The target is a DUF3168 domain-containing protein. Its binding site spreads over several strands, the adjoining loops and a short helical segment, and combines exposed hydrophobic side chains with backbone groups available for hydrogen bonding.

Target sequence: MISTISELLESHLYTIANQLNLQIVYKNIAATPNDEIYLKSNILPAITTCFDLDGESRIYKGVYQVSVVAPINTGKSRSQQIVESIIKHFQLNLELKKGTFSLYINSVPSAYPAITDKTTYTIPISMNYRADTI

Starting minibinder, 69 residues: SEKIKKMIEELRNVKNYEEFAIAQESYMPLIEEIGKNGDATSKDIKELFDTYKEKHAKAMAEYEREHHQ

Predicted structure:
Amino acid sequence: MISTISELLESHLYTIANQLNLQIVYKNIAATPNDEIYLKSNILPAITTCFDLDGESRIYKGVYQVSVVAPINTGKSRSQQIVESIIKHFQLNLELKKGTFSLYINSVPSAYPAITDKTTYTIPISMNYRADTI
Amino acid sequence: SEKIKKMIEELRNVKNYEEFAIAQESYMPLIEEIGKNGDATSKDIKELFDTYKEKHAKAMAEYEREHHQ
Repeated sequence: MISTISELLESHLYTIANQLNLQIVYKNIAATPNDEIYLKSNILPAITTCFDLDGESRIYKGVYQVSVVAPINTGKSRSQQIVESIIKHFQLNLELKKGTFSLYINSVPSAYPAITDKTTYTIPISMNYRADTI
Repeated sequence: SEKIKKMIEELRNVKNYEEFAIAQESYMPLIEEIGKNGDATSKDIKELFDTYKEKHAKAMAEYEREHHQ
């Protein structure tokens, strides 16, 4: 279940990242891009929001967070364009399917204030999802 | 804002995955509300997201250990 959710969300992110010529840095990646804007993907499933109908039917909820990470000296015009593209790409009620498994974006994706570090700034984008098997 | 600080404190007080699941039910609507209203500082957002991610990772590991998927 979590692997299917991850596949749907991260494959969809890969599509827009490819169009924008951006790398996605995953948890176990040893190197990050030098002096480039890149994306981070973080899936945060809910633990107890499943409806257990005798263990047969389940609803999976959670948070999907995509971070736009830019070098500190990067002008914000490009990073803002990327943020808006990602928000549009994951717009409310987007449906992602694999067989009878469907995942929906069930909140408006929102960008949050940039978090500044010594060498980078990060614009987090957060959205809620719901997935179920029909 | 006060809602964000209250949520951070609630997350920090979580002791196990069951308490995290309760806090999580408050967190998901709060994040949506903050996104719509734009009423958060960078400091508060960083602290909220970092705290949530840390507690989420601990809760998921505990849940998986006890349920042997």

The binder meets this site with its second and third helices. At one end, binder Y17, F20, M60 and Y63 gather around target I47. In the middle, binder Y52, K53 and H56 cover target L44, and at the other end binder I34, I45 and F49 lie against target Y112.

All structures and outcomes here are computed, and none is measured experimentally. Each round changes the template, meaning the best binder so far, and is judged against it.

## Round 1: E32->P

E32->P is computed to be strongly unfavorable. Binder E32, in helix 2, rests against target S107, whereas the proline variant cannot be placed reliably on the target. Proline lacks the amide hydrogen that a helix normally uses, and this template already has P29 one turn earlier, so a second proline may distort this particular helix.

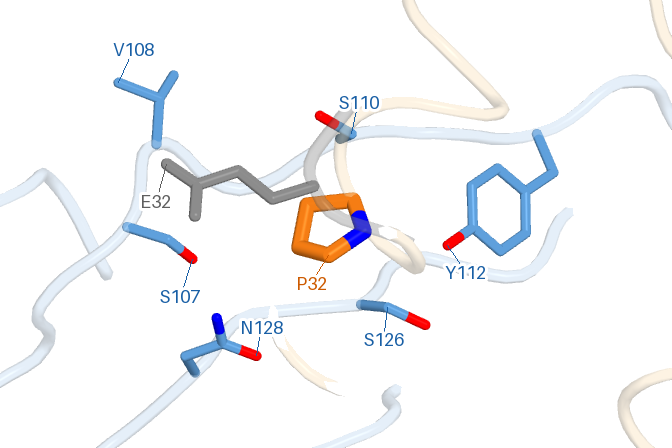
E32->P beside target S107, Y112 and N128, with the old side chain in gray, the new one in orange and target residues in blue. Each close-up shows one of several predicted models, with close polar atoms joined by dashes; the text follows the consensus of the predictions, so the two can differ.

## Round 2: K53->F

K53->F is also computed to be highly unfavorable. Binder K53, in helix 3, lies against target L44, and with phenylalanine no dependable binding arrangement emerges. An aromatic ring seems a reasonable partner for leucine, so the contacts do not explain the loss on this template.

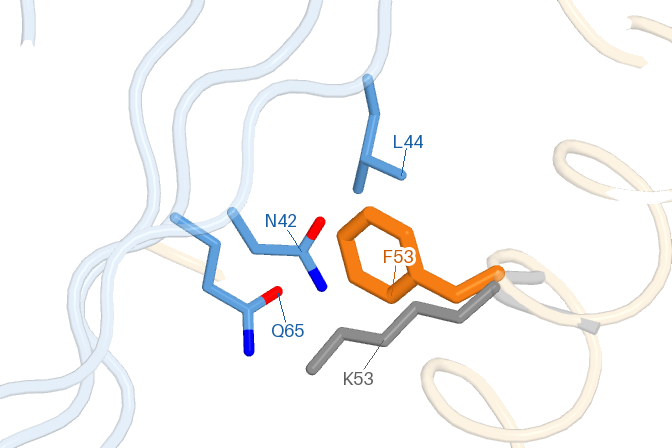
K53->F overlaid on the earlier design's pose, with target N42, L44 and Q65.

## Round 3: S42->F

The computed effect of S42->F is very unfavorable. Binder S42, in helix 3, only grazes the target loop of P113, A114 and I115, and the variant has no well-defined position on the target. A light contact need not mean spare room, and the ring probably exceeds the space available.

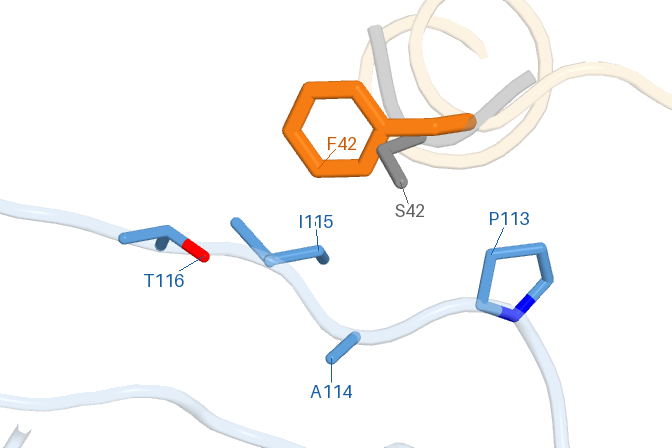
S42->F next to target P113, A114, I115 and T116.

## Round 4: I31->L and E32->Q

Together, I31->L and E32->Q are computed to be strongly unfavorable. In the template, the backbone of binder I31 hydrogen-bonds to target Y112 while binder E32 touches target S107. Both changes look conservative, yet the predicted complex becomes uncertain, and neither can be singled out as the cause.

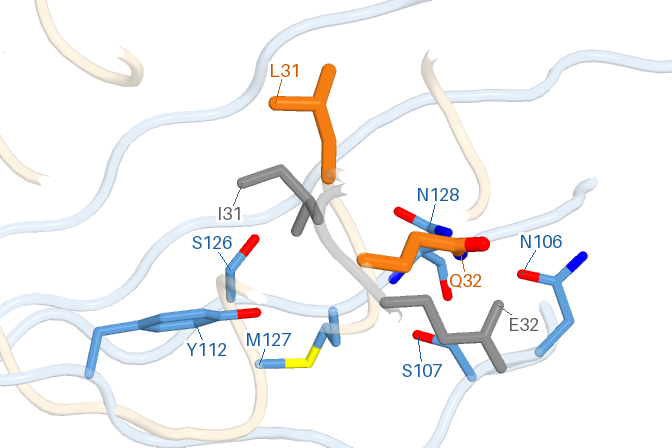
I31->L and E32->Q superimposed on the earlier pose, near target S107, Y112 and N128.

## Round 5: Q24->M and E25->Q

Pairing Q24->M with E25->Q is computed to be highly unfavorable. Binder Q24, in helix 2, hydrogen-bonds to the backbone of target P45 and I47 and contacts target A46, while binder E25 only brushes target T48. The variant has no reliable placement. Methionine cannot replace the hydrogen bonds of a glutamine amide, a plausible explanation, although the two changes are not separated.

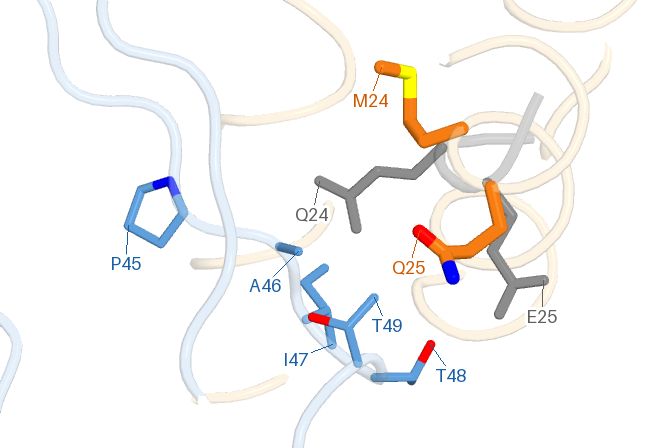
Q24->M and E25->Q laid onto the earlier pose, beside target P45, A46, I47 and T48.

## Round 6: E32->H

E32->H is computed to be unfavorable. Histidine keeps the contact with target S107, but the backbone hydrogen bond from binder M28 to target N128 disappears. The ring may shift helix 2 slightly, preserving its own contact at the expense of one a turn away.

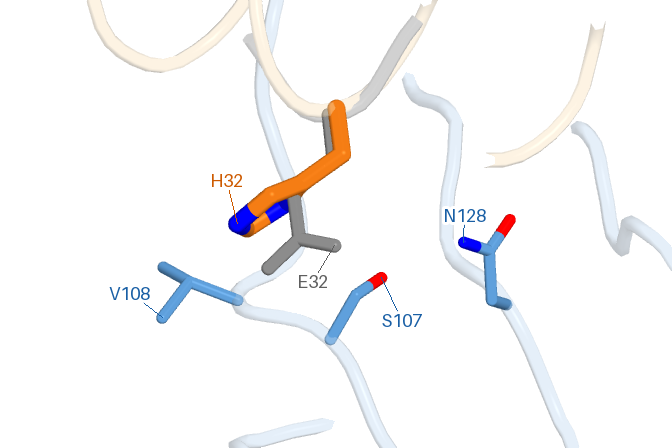
E32->H with target S107, V108 and N128.

## Round 7: S42->A

S42->A is computed to be favorable and enters the template. Like serine, alanine only skims target P113, A114 and I115. The gains appear elsewhere: binder Y27 meets target V63, and binder K53 hydrogen-bonds to target Q65. Alanine is small and favors helix formation more than serine does, so it may help helix 3 settle against the target.

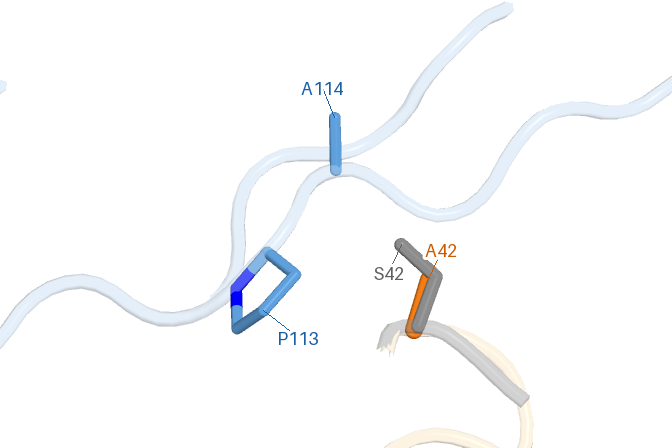
S42->A facing target P113 and A114.

## Round 8: E32->P and K53->F

On the new template, E32->P with K53->F is computed to be very unfavorable. Beforehand, binder E32 touches target S107 and binder K53 engages target L44 and Q65; afterward, no trustworthy complex is predicted. Binder A42 is not enough to accommodate this pair, which again puts a proline close to binder P29.

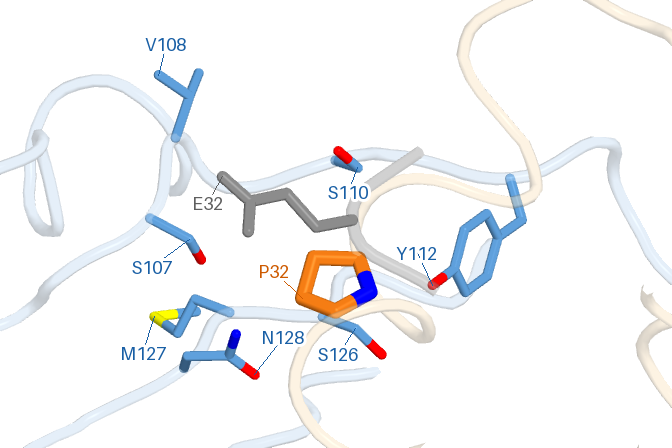
E32->P among target S107, V108, Y112 and N128.

## Round 9: I34->V and G35->F

The combination of I34->V and G35->F is computed to be strongly unfavorable. Binder I34 leans on target Y112, and binder G35 lies just within reach of target S110 and Y112. The variant cannot be positioned with confidence. Valine may weaken the packing, or phenylalanine may crowd a place where helix 2 passes close to the target.

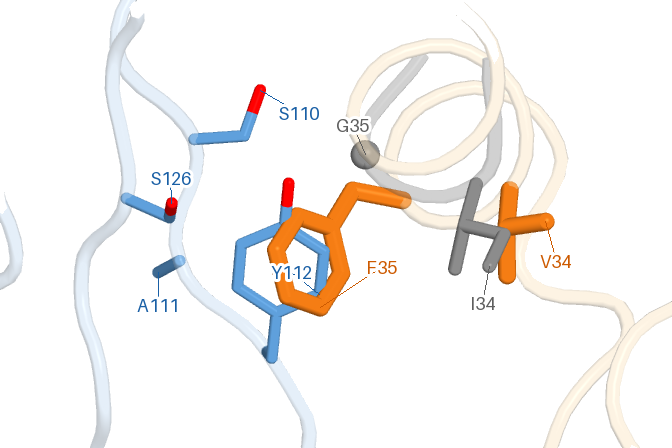
I34->V and G35->F overlaid on the earlier pose, with target S110, A111 and Y112.

## Round 10: N16->S and K53->F

N16->S with K53->F is computed to be roughly neutral, so the template stays. Binder position 16, in a loop, makes no lasting target contact with either residue. Binder F53 gives up the hydrogen bond to target Q65 but lies across target N42, L44 and Q65. Meanwhile binder I45 gains contact with target P113, and binder H56 loses its packing against target P45. The contrast with round 2 suggests that tolerance of phenylalanine depends on the rest of the binder.

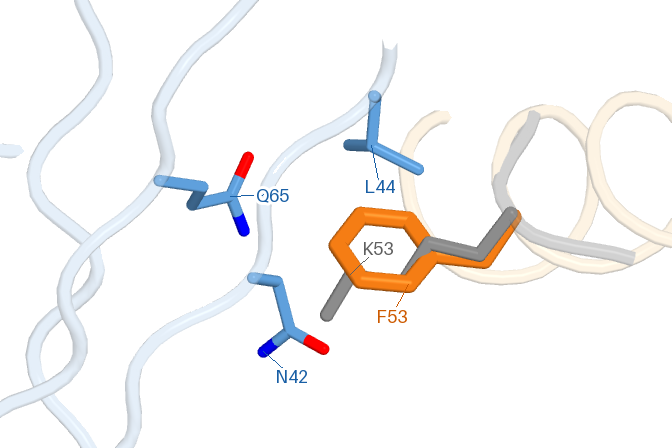
K53->F beside target N42, L44 and Q65.

## Round 11: P29->N and K53->F

P29->N and K53->F together are computed to be favorable, and both are carried forward. Binder F53 again trades a hydrogen bond for broader packing over target N42, L44 and Q65, while binder Y27 loses contact with target V63. Binder position 29 has no consistent target contact before or after. Removing its proline may relax helix 2, though the gain belongs to the pair.

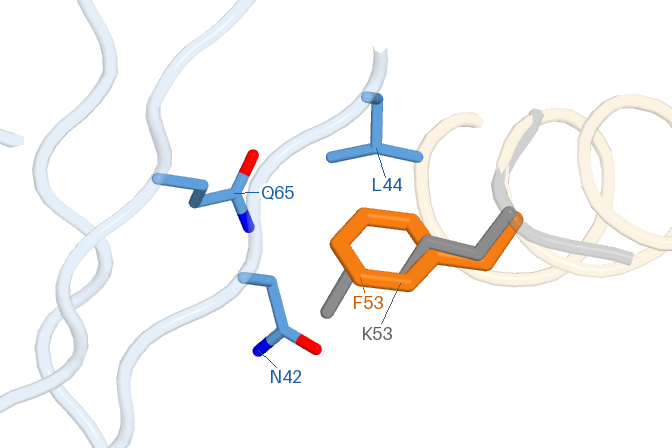
K53->F shown with target N42, L44 and Q65.

## Round 12: A42->S and F53->K

Restoring two starting residues with A42->S and F53->K is computed to be highly unfavorable. Binder S42 now rests on target P113, but binder K53 reaches only target L44. Packing is also lost between binder M28 and target V63, and between binder I31 and target Y112. Binder N29 remains, so it does not sustain the predicted gains by itself.

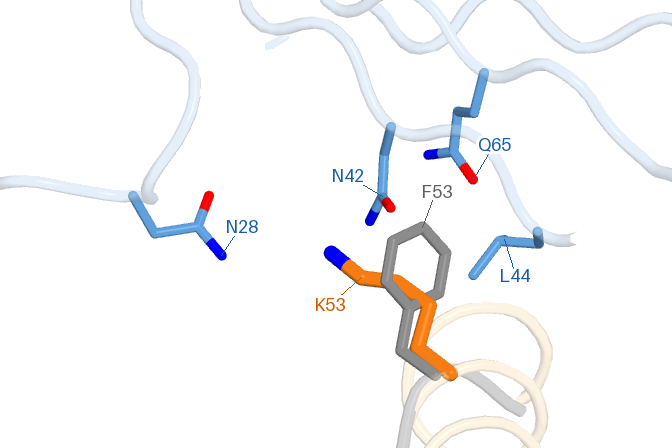
F53->K near target N28, N42, L44 and Q65.

## Round 13: D44->E

D44->E is computed to be essentially neutral and is not kept. Neither side chain at this helix 3 position makes a persistent target contact. The charge is preserved as well, which probably leaves the interface little to respond to.

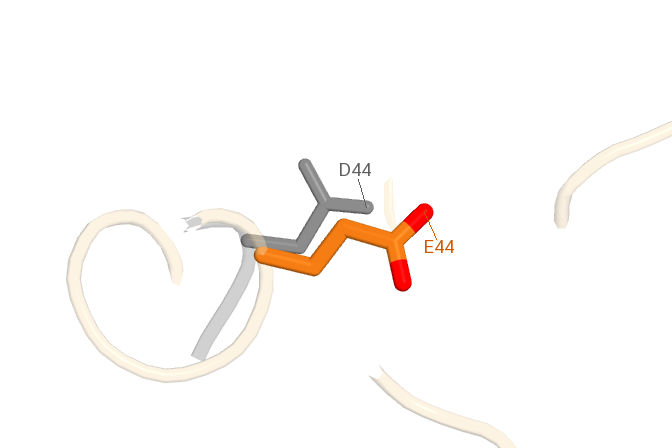
D44->E, with no target residue near enough to be drawn.

## Round 14: F53->E

The computed effect of F53->E is unfavorable. Glutamate retains contact with target L44 but not with target N42 or Q65. Binder A42 gains contact with target P113, while binder I31 loses its packing against target Y112. This single change isolates binder position 53, and suggests that a broad ring covers these target strands better than a flexible, charged side chain on this template.

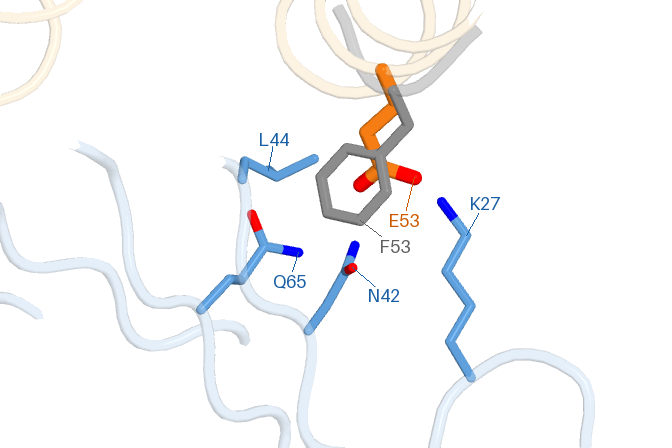
F53->E with target K27, N42, L44 and Q65.

## Round 15: A21->L

A21->L is computed to be strongly unfavorable. Binder A21, in helix 2, sits against target I47, and the leucine variant yields no reliable complex. Although the patch is hydrophobic, other binder side chains already surround target I47, so there is probably room for little more than a methyl group.

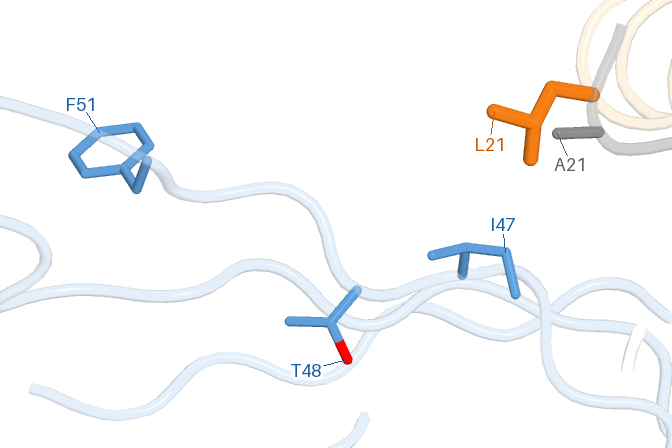
A21->L next to target I47, T48 and F51.

## Round 16: I31->V and I45->F

Combining I31->V with I45->F is computed to be unfavorable. Binder position 31 loses both its backbone hydrogen bond and its packing with target Y112, meeting target M127 and N128 instead. Binder F45 keeps target Y112 and adds target P113. Elsewhere, binder M28 exchanges target V63 for K61, binder Y27 picks up target V63, and binder G35 gains a backbone hydrogen bond to target S110. Helix 2 appears to shift, and the new contacts seemingly fail to compensate. Either change could be responsible.

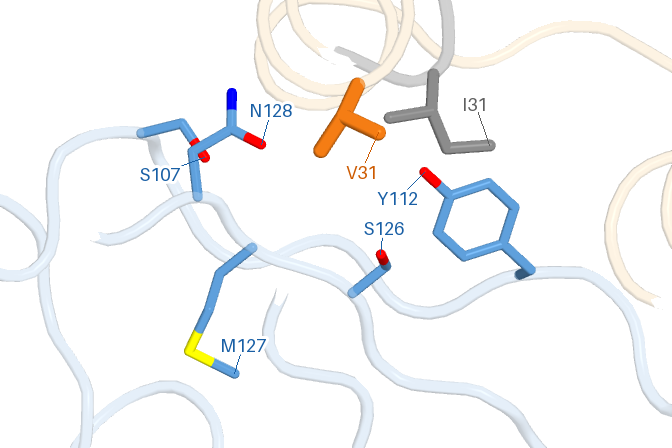
I31->V among target Y112, S126, M127 and N128.

## Round 17: G35->N and A42->G

For G35->N with A42->G, the computed outcome is very unfavorable. Binder G35 lightly touches target S110 and Y112, and binder A42 the target loop around A114; the variant's placement is uncertain. Asparagine may crowd the first site, and glycine may loosen helix 3 at the second, but their effects cannot be told apart.

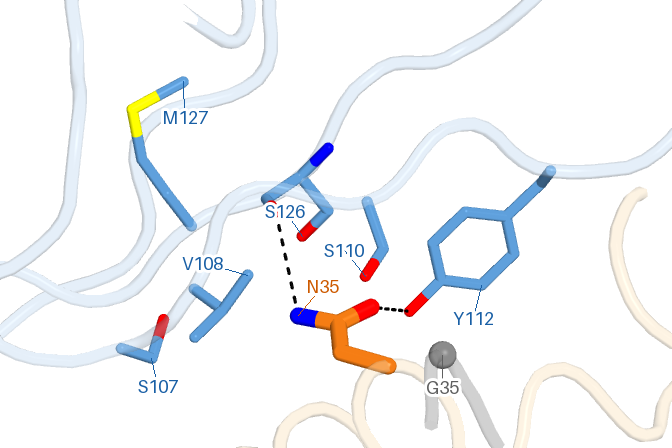
G35->N near target V108, S110 and Y112.

## Round 18: F53->K and M60->F

F53->K with M60->F is computed to be unfavorable. Binder K53 touches target L44 and hydrogen-bonds to target Q65, but does not cover target N42. Binder F60 keeps target I47 and adds target I2. Binder Y27 replaces binder M28 against target V63, and binder I31 stops packing against target Y112. That last loss accompanies every replacement of binder F53, suggesting that the ring helps seat the whole binder, although M60->F may contribute here.

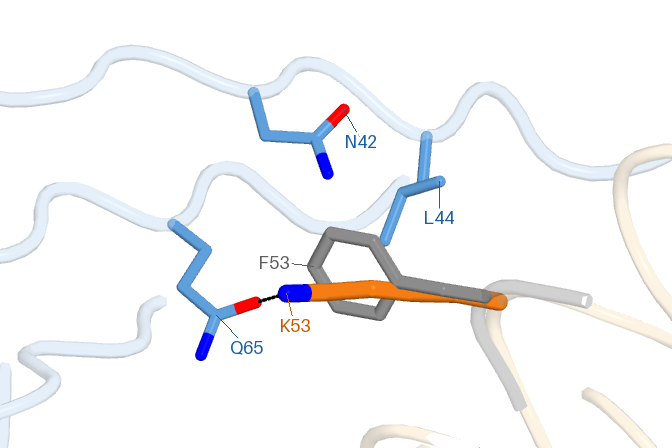
F53->K beside target N42, L44 and Q65.

## Round 19: E32->P and K36->L

E32->P with K36->L is computed to be favorable, and both join the template. Binder P32 keeps the contact with target S107. Whereas binder K36 only grazes target S110, L36 settles against target V108, a hydrophobic match. Binder A21, Y27 and M60 also gain contacts with target F51, V63 and C50, respectively.

Unlike in rounds 1 and 8, binder P29 is gone, so helix 2 may tolerate one proline where it could not take two. Alternatively, the leucine may offset a cost of the proline. Neither change is tested alone on this template.

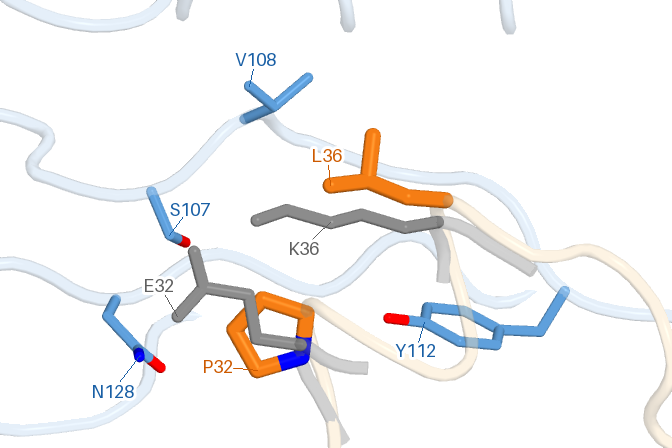
E32->P and K36->L with target S107, V108, Y112 and N128.

## What this target wants from a binder

The best design comes from round 19 and carries P29->N, E32->P, K36->L, S42->A and K53->F. It is computed to be far more favorable than the start, with a confidently predicted interface.

Final sequence: SEKIKKMIEELRNVKNYEEFAIAQESYMNLIPEIGLNGDATAKDIKELFDTYFEKHAKAMAEYEREHHQ

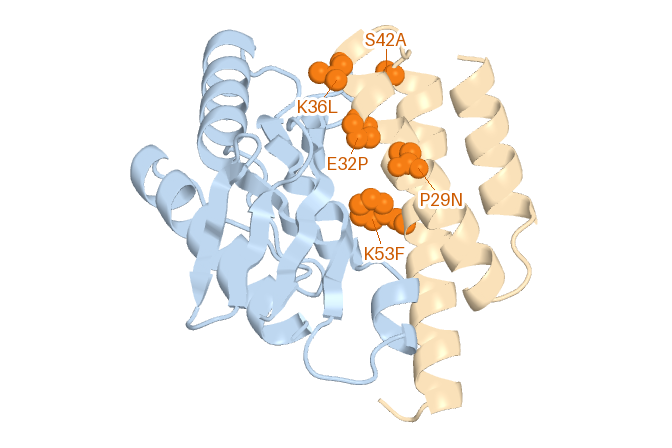
The whole final complex, with the target in pale blue, the binder in pale orange and side chains that differ from the start as orange spheres.

The predictions favor hydrophobic and aromatic coverage of three target patches. Binder Y17, F20, A21, A59, M60 and Y63 enclose the patch of target I47, C50 and F51. Binder Y52, F53 and H56 cover target L44, with binder Y27 and M28 on nearby target V63. Binder I31, I34, I45 and F49 surround target Y112, and binder L36 extends the interface to target V108. Many of these roles are read from the modelled structure and are not tested individually.

Hydrogen bonds accompany this packing. Binder Q24 and H56 bond to the target backbone, and the backbones of binder M28 and I31 bond to target N128 and Y112. In the final model, binder Y63 also bonds to the backbone of target C50, and binder E25 forms a salt bridge with target K61.

Within the binder, the predictions favor alanine at 21 and 42, and phenylalanine at 53 when A42 and N29 are present. Paired changes suggest, less firmly, keeping glutamine at 24, isoleucine at 31 and glycine at 35, and placing leucine at 36. The predictions disfavor bulk at 21 or 42, replacing the established F53 with a charged residue, and proline at 32 while P29 remains. Because the same change can fare differently on different templates, each preference is best applied together with the residues that accompany it.